# Mutating a minibinder against a bacterial amino acid decarboxylase

The target, a bacterial amino acid decarboxylase or possibly one domain of it: MSFKTHGVDAYARLIHQNVRQAHYLAGLVTKHPRLELLAPAPLNVVCFRFVAPGADDVALNALNKEILLRIQESGVAIPSQTMLDGRFAIRVAITNHRSRRADFDLLVRTVVETGTALRKG

The starting 71-residue minibinder: SRIAILKALIQEYLEQLRPLFSSEEAKEAYDEIEESFQEIIKNTDDERNLEEAAEQLRQIVEVARRIKRNQ

Structure prediction before any mutation:
């Protein structure tokens, strides 16, 4: 079967690839003690935040907003944002054909490094 | 309740998707999708999360149906 074959199977392949990448990223988030998954990620969208000891939601919202801005300015990635039950979330929607596991490794590393640096002042 | 209605709707969309994703390759995608959404049904009582899940599934079913109708 050629990759140029159209139809439901091609669509299912795309969806499956996006879901696997989202599960990979969500797994990285769930394993990391400085990250928190903020919503279920059943398909292609992962919402998470950086967490720091002693920080409440107000402090975490301000911190994660700054993390997001710095990631966007650096060009590492262009995640979006959303508010989930009063909590600021870094939102990653996996819709493209070019994302790789290393891109998600770098994103997670950059979020943690940026958040840690901002906490130290 | 709204939560029960939304969980039933998610289950209905899964049932609609199953016959659309029927080839061996598409069934692998379906199985992973179903596992994820059954986990949501079991463990999520947040109305907004359930609404988002239902909408995500609805869109997949809609696209799959349009593709199959045009084949």
């Amino acid at each position: 079967m050629s990759f140029k074959t159209h139809g439901v199977d091609a669509y299912a392949r795309l969806i499956h690839q996006n879901v696997r990448q989202a599960h990979y990223l969500a797994g990285l988030v769930t394993k990391h003690p400085r990250l928190e998954l903020l919503a279920p990620a059943p398909l292609n969208v992962v919402c998470f935040r950086f967490v720091a000891p002693g920080a409440d939601d107000v402090a975490l919202n301000a911190l994660n907003k700054e993390i997001l801005l710095r990631i966007q300015e650096s060009g590492v990635a262009i995640p979006s944002q959303t508010m989930l039950d009063g909590r600021f979330a870094i939102r990653v929607a996996i819709t493209n054909h070019r994302s790789r596991r290393a891109d998600f490794d770098l994103l997670v590393r950059t979020v943690v490094e940026t958040g840690t640096a901002l906490r130290k002042g | 309740s709204r939560i029960a209605i939304l969980k039933a709707l998610i289950q209905e969309y899964l049932e609609q998707l199953r016959p659309l994703f029927s080839s061996e390759e598409a069934k692998e995608a379906y199985d992973e999708i179903e596992e994820s959404f059954q986990e949501i049904i079991k463990n999520t009582d947040d109305e907004r999360n359930l609404e988002e899940a239902a909408e995500q599934l609805r869109q997949i079913v809609e696209v799959a149906r349009r593709i199959k109708r045009n084949q």

The site on the target included a helical face running from Val8 to His23, a loop carrying Pro40, Pro42 and Leu43, and a neighbouring region around Leu84 and Arg91. The binder started with its second and third helices, and the loop after its first, against the helical face and the proline-bearing loop.

All structures and rankings here were computed, so they predict binding and do not measure it. Each variant was made from, and compared with, the incumbent, the best design up to that point.

## S23P, N49W and V63G

With S23P, N49W and V63G, the design ranked far lower. Trp49, in the third helix, spread beyond the target's Pro40 to Ala39, Val45 and Leu84, while Gly63 kept little contact with its Tyr11. Pro23, lacking serine's hydroxyl, lost the hydrogen bond to the target's Asp9, and the binder's Glu25 lost its salt bridge to Arg13. These polar losses may have outweighed the added packing.

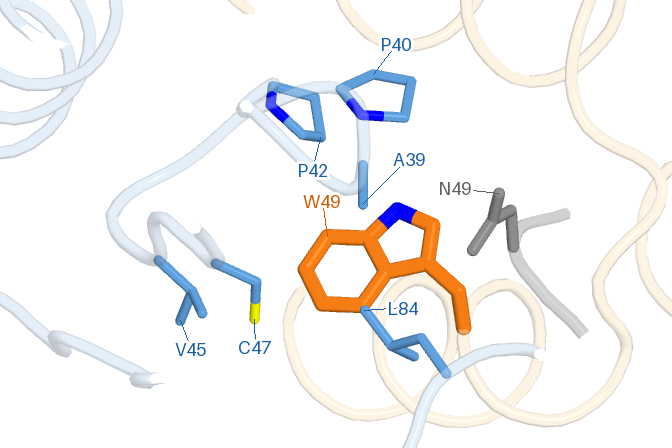
N49W near the target's Ala39, Pro40, Val45 and Leu84, with the old side chain gray, the new one orange and target residues blue. Only one of the repeated predictions is pictured each time, with dashes for its possible hydrogen bonds; the text goes by what most predictions agree on, which may be fewer bonds.

## E32N, S36F and V63L

Combining E32N, S36F and V63L also gave a far lower rank. Glu32 and Ser36, in the second helix, had supplied hydrogen bonds to the target's histidines, and Val63 had rested on its Tyr11. The variant could not be placed confidently, so its new contacts were unknown.

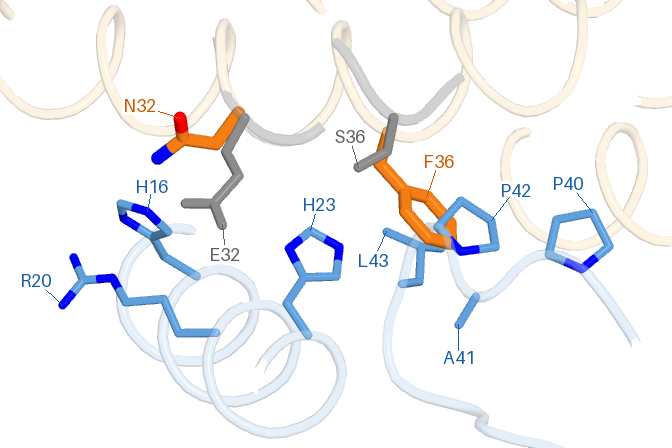
E32N and S36F, overlaid on the earlier pose, near the target's His16, His23 and Pro42.

## L20I, E25H and S36D

L20I, E25H and S36D left the rank essentially unchanged. Ile20, in the first helix, met the target's Val8 more fully than leucine had, and Asp36 preserved serine's hydrogen bond to its His23. His25 gave up the salt bridge to the target's Arg13, so gains and losses may have cancelled. None was kept.

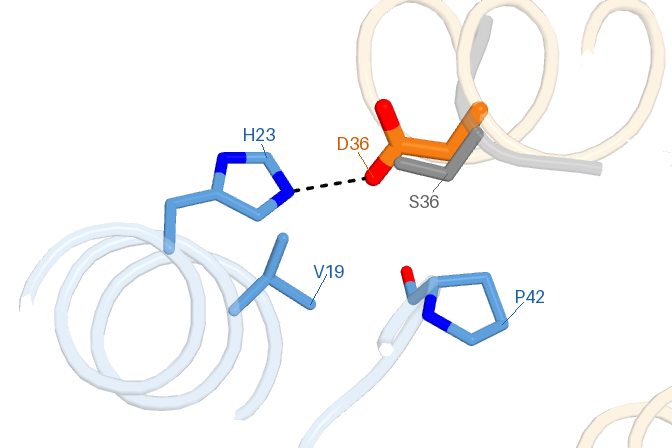
S36D beside the target's Val19, His23 and Pro42.

## E32D, S36G and F37M

The variant carrying E32D, S36G and F37M ranked higher and became the incumbent. The shorter Asp32 still hydrogen-bonded to the target's His16 but no longer reached Val19 or His23. Gly36 also let go of His23, while Met37 took over phenylalanine's packing on the target's Pro42 and Leu43. The thinner contacts did not explain the gain, though they suggested that His23 was dispensable.

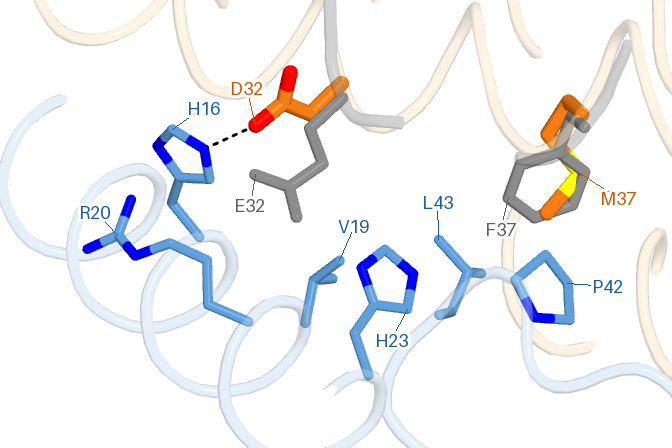
E32D and F37M with the target's His16, His23, Pro42 and Leu43.

## I33F, T44I and K68Y

I33F, T44I and K68Y sent the rank far lower, and no reliable pose emerged. Ile33 had lain against the target's Leu43, Lys68 against its Val8, and the loop residue Thr44 just within reach of its Pro40. Bulkier side chains may have crowded the interface, but no single mutation could be blamed.

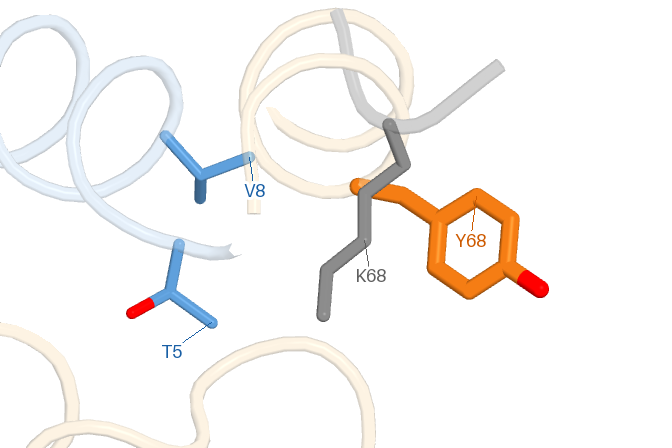
K68Y, overlaid on the earlier pose, near the target's Thr5 and Val8.

## L20I, Q56I and V63G

Together, L20I, Q56I and V63G ranked higher, and all were carried forward. Ile20 again reached the target's Val8. In the third helix, Ile56 contacted the target's Leu43 as well as the Val45 that glutamine had touched, a sensible pairing of nonpolar side chains.

Gly63 largely withdrew from the target's Tyr11, which gained a hydrogen bond to the backbone of the binder's Ile60. Removing valine may have made room for it. That bond had also appeared with V63G in the first variant, so it did not guarantee a gain.

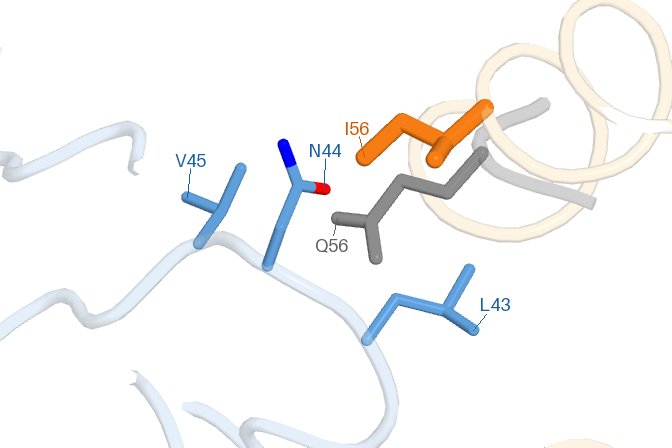
Q56I beside the target's Leu43, Asn44 and Val45.

## A26H, D32T and G36F

A26H, D32T and G36F produced a far lower rank. In the second helix, His26 gained packing and a hydrogen bond to the target's Asp9, Thr32 kept the bond to its His16, and Phe36 reached its Val19 and His23. However, the binder's Ser23 and Glu25 lost their links to Asp9 and Arg13. The larger side chains may have displaced this polar edge.

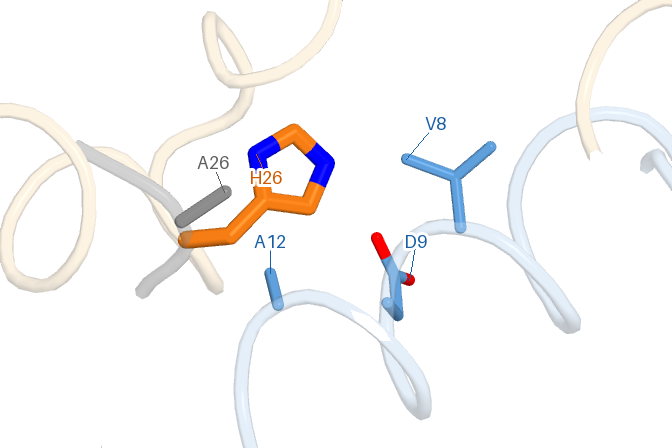
A26H near the target's Val8, Asp9 and Ala12.

## F21V, E28I and I60M

The design fell far lower with F21V, E28I and I60M, and its pose was uncertain. Glu28 had only grazed the target's His16, but Phe21 had covered its Val8, Tyr11 and Ala12, and Ile60 had met Tyr11 and Ile15. Valine was plausibly too small to replace the aromatic ring.

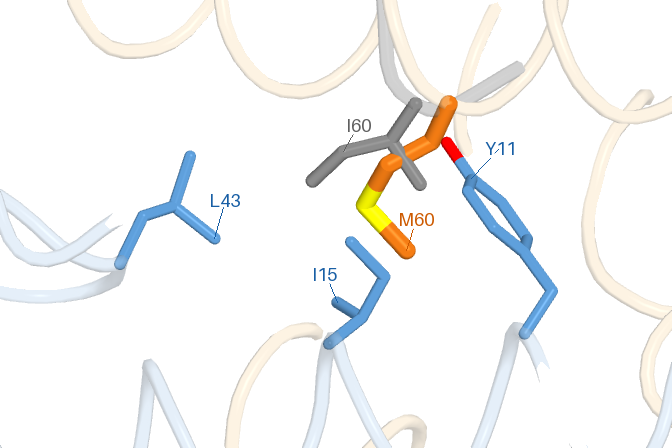
I60M, overlaid on the earlier pose, with the target's Tyr11, Ile15 and Leu43.

## M37F, Q59N and I67L

M37F, Q59N and I67L ranked far lower despite conservative chemistry. Phe37 kept the target's Pro42 but missed Leu43, while Asn59 and Leu67 reproduced their predecessors' contacts around its Tyr11. The binder's Arg48 lost a hydrogen bond to the target's Met83 backbone, and Ile56 left Val45, hinting that the third helix had shifted.

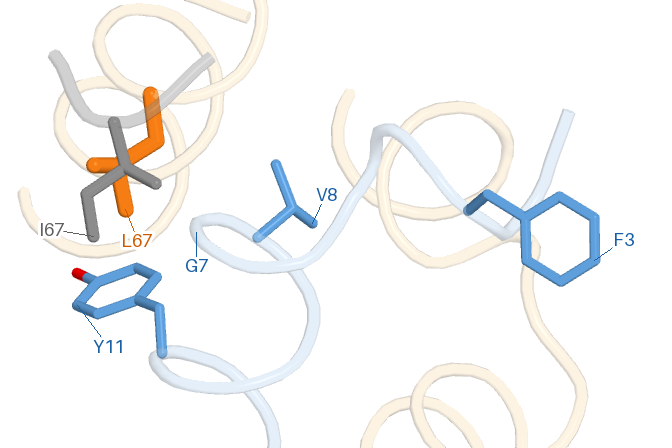
I67L among the target's Phe3, Gly7, Val8 and Tyr11.

## F21W, M37F and A53N

A higher rank followed F21W, M37F and A53N, giving a new incumbent. The larger ring of Trp21 traded the target's Val8 for Ile15 while keeping Tyr11 and Ala12, a suitably nonpolar patch. Phe37 this time held both Pro42 and Leu43 on the target, and Asn53 reached Pro42, which alanine had not.

The binder's Asp46 also engaged the target's Leu84 and the Asp85 backbone, although the bond from Ile60 to Tyr11 disappeared. M37F had now occurred in both a gain and a loss, so its effect could not be separated from its companions'.

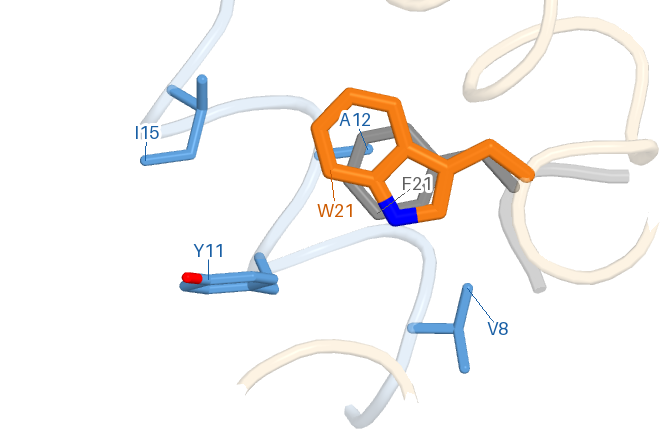
F21W against the target's Val8, Tyr11, Ala12 and Ile15.

## D46Q, E52D and R66I

D46Q, E52D and R66I ranked far lower and yielded no dependable pose. Arg66 had made no lasting target contact, but Asp46 had bonded to the target's Asp85 backbone and Glu52 had formed a salt bridge with its Arg91. Aspartate at 52 kept the charge but may have lacked the reach.

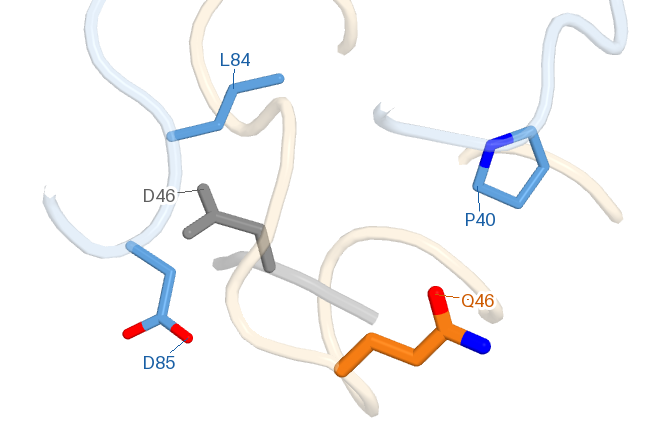
D46Q, overlaid on the earlier pose, near the target's Pro40, Leu84 and Asp85.

## D32V, D46Q and N49L

With D32V, D46Q and N49L the rank was lower. Val32 touched the target's His16 but could not replace aspartate's hydrogen bond. Gln46 bonded to the target's Asp85 while leaving Leu84, and Leu49 met its Ala39 as asparagine had. The binder's Phe37 and Asn53 both slipped off Pro42, which may have contributed.

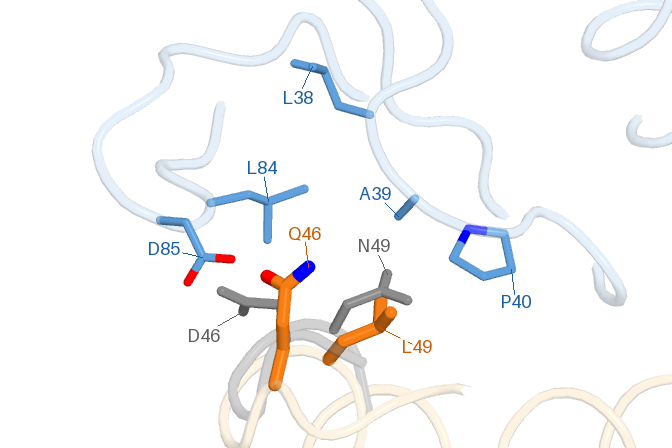
D46Q and N49L near the target's Ala39, Pro40, Leu84 and Asp85.

## N49L, N53H and Q59N

N49L, N53H and Q59N, all in the third helix, ranked far lower. Leu49 kept the target's Ala39, His53 added its Leu43 to the existing Pro42 contact, and Asn59 stayed marginal to its Tyr11. The contacts offered no explanation for the drop.

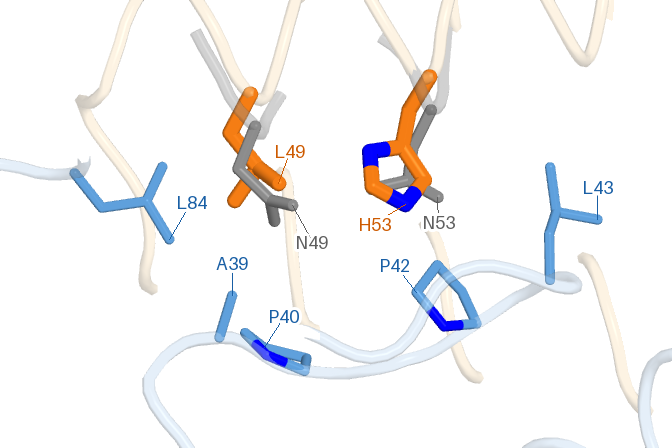
N53H and N49L by the target's Ala39, Pro42 and Leu43.

## A29P, F37Y and L57I

Introducing A29P, F37Y and L57I pushed the rank far lower. Pro29 retained alanine's contacts with the target's Ala12 and His16, but proline lacks a backbone NH and may have distorted the second helix. Tyr37 lost the target's Pro42, as did Asn53, and Ile57 lost leucine's faint touch on its Leu43.

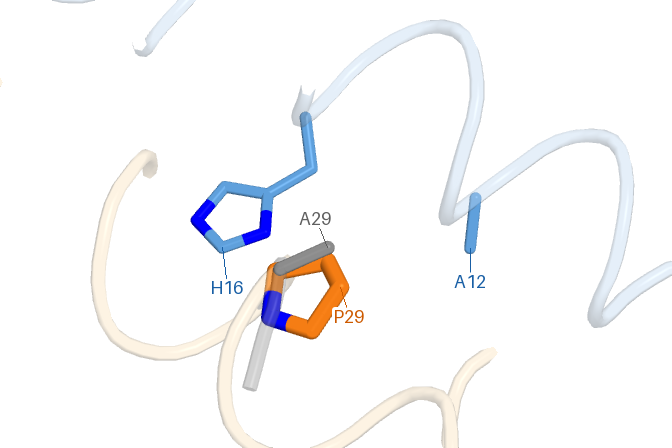
A29P facing the target's Ala12 and His16.

## A26M, D32N and L57K

The A26M, D32N and L57K variant ranked far lower, with its position unresolved. Asn32 removed the charge facing the target's His16, and Met26 added bulk near its Asp9 and Ala12. Leu57 had scarcely reached the target, so a charged lysine there may instead have upset the binder's own packing.

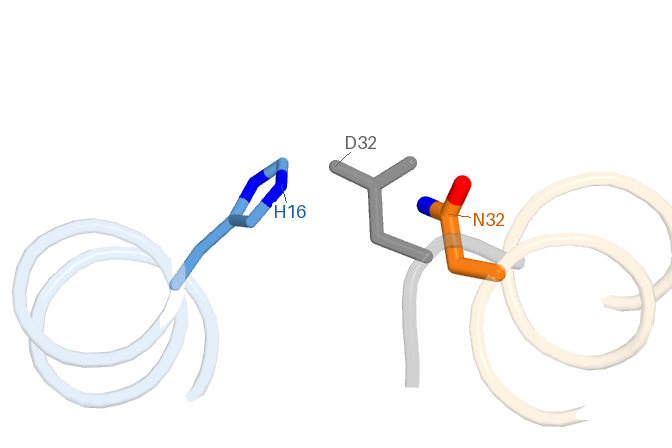
D32N, overlaid on the earlier pose, beside the target's His16.

## S23G, D32P and L57V

S23G, D32P and L57V likewise ranked far lower without a trustworthy pose. Gly23 and Pro32 removed the side chains that had hydrogen-bonded to the target's Asp9 and His16. Proline also risked kinking the second helix, and valine shortened the mostly noncontacting position 57.

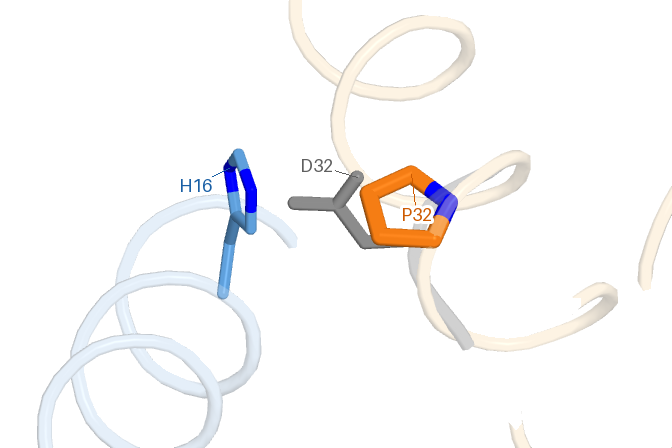
D32P next to the target's His16.

## I33V, G36Y and I67F

A far lower rank came with I33V, G36Y and I67F. The smaller Val33 gave up isoleucine's packing on the target's Val19 and Leu43, while Phe67 kept the old contacts around its Val8. Tyr36 settled on the target's Ala41, Pro42 and Leu43, but the binder's Phe37 and Ile40 lost Pro42. The new ring seemed to compete with its neighbours.

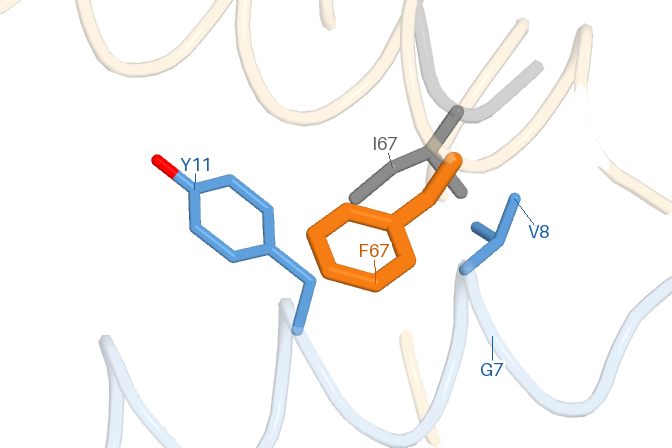
I67F against the target's Gly7, Val8 and Tyr11.

## E52I, N53W and L57Y

E52I, N53W and L57Y ranked far lower. Nonpolar Ile52 abolished the salt bridge to the target's Arg91. Trp53 spread across its Pro40, Pro42 and Leu43, and Tyr57 also reached Leu43, while the binder's Phe37 lost its hold on that loop. Again, added aromatics appeared to displace existing packing.

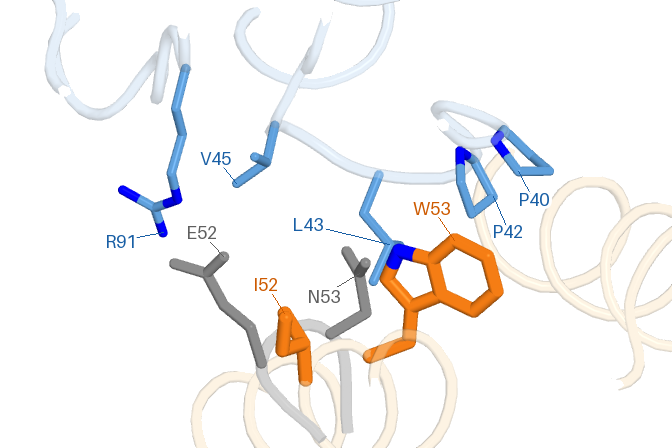
N53W and E52I with the target's Pro40, Pro42, Leu43 and Arg91.

## W21F, N53A and G63V

Restoring starting residues through W21F, N53A and G63V ranked far lower. Phe21 returned to the target's Val8 and left Ile15, Ala53 lost its Pro42, and Val63 leaned on its Tyr11 again. The binder's Asp46 also released the target's Leu84 and Asp85. This supported Trp21, Asn53 and Gly63 as a set, without isolating any of them.

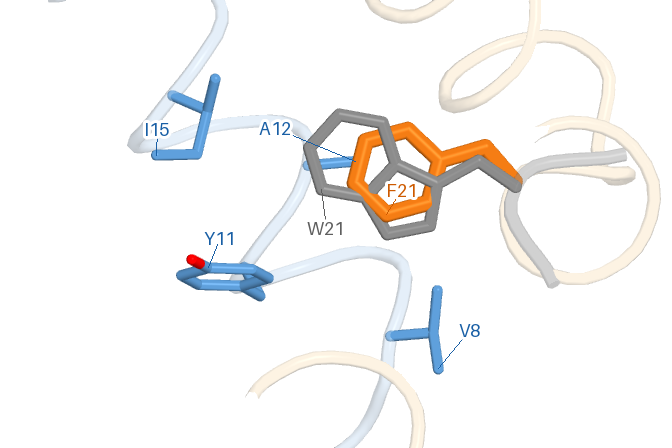
W21F by the target's Val8, Tyr11, Ala12 and Ile15.

## The final design

The best design overall came from the F21W, M37F and A53N variant: SRIAILKALIQEYLEQLRPIWSSEEAKEAYDDIEEGFQEIIKNTDDERNLEENAEILRQIVEGARRIKRNQ

It ranked far higher than the start, with a confidently predicted interface. It carried L20I, F21W, E32D, S36G, A53N, Q56I and V63G, position 37 having returned to phenylalanine.

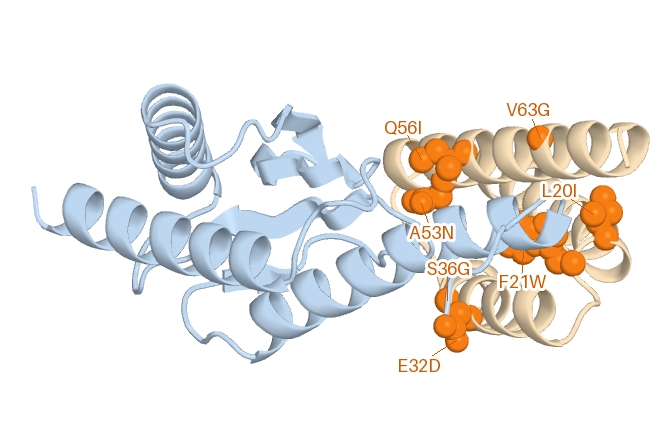
The whole final complex, with the target pale blue, the binder pale orange and side chains differing from the start as orange spheres.

## What this target wants from a binder

Because mutations always came in groups, these preferences are inferences. The predictions favored nonpolar cover for the target's Val8, Tyr11, Ala12 and Ile15: a large aromatic at binder position 21, isoleucines at 20, 60 and 67, and glycine leaving room at 63. Around the target's Pro40, Pro42 and Leu43, they favored the binder's Ile33, Phe37, Ile40 and Ile56, with a modest side chain such as asparagine at 53.

Polar partners bordered this packing. The preferred design paired its Ser23 with the target's Asp9, Glu25 with Arg13, Asp32 with His16 and Glu52 with Arg91, while its Asp46 and Arg48 bonded to the target's backbone at Asp85 and Met83. Every variant that removed the acid at 32 ranked lower.

The predictions disfavored proline in the second helix, aromatics at 36, tryptophan at 49 or 53, and replacements for Leu57. Extra contact from a bulky side chain repeatedly coincided with lost contacts elsewhere and weaker predicted binding.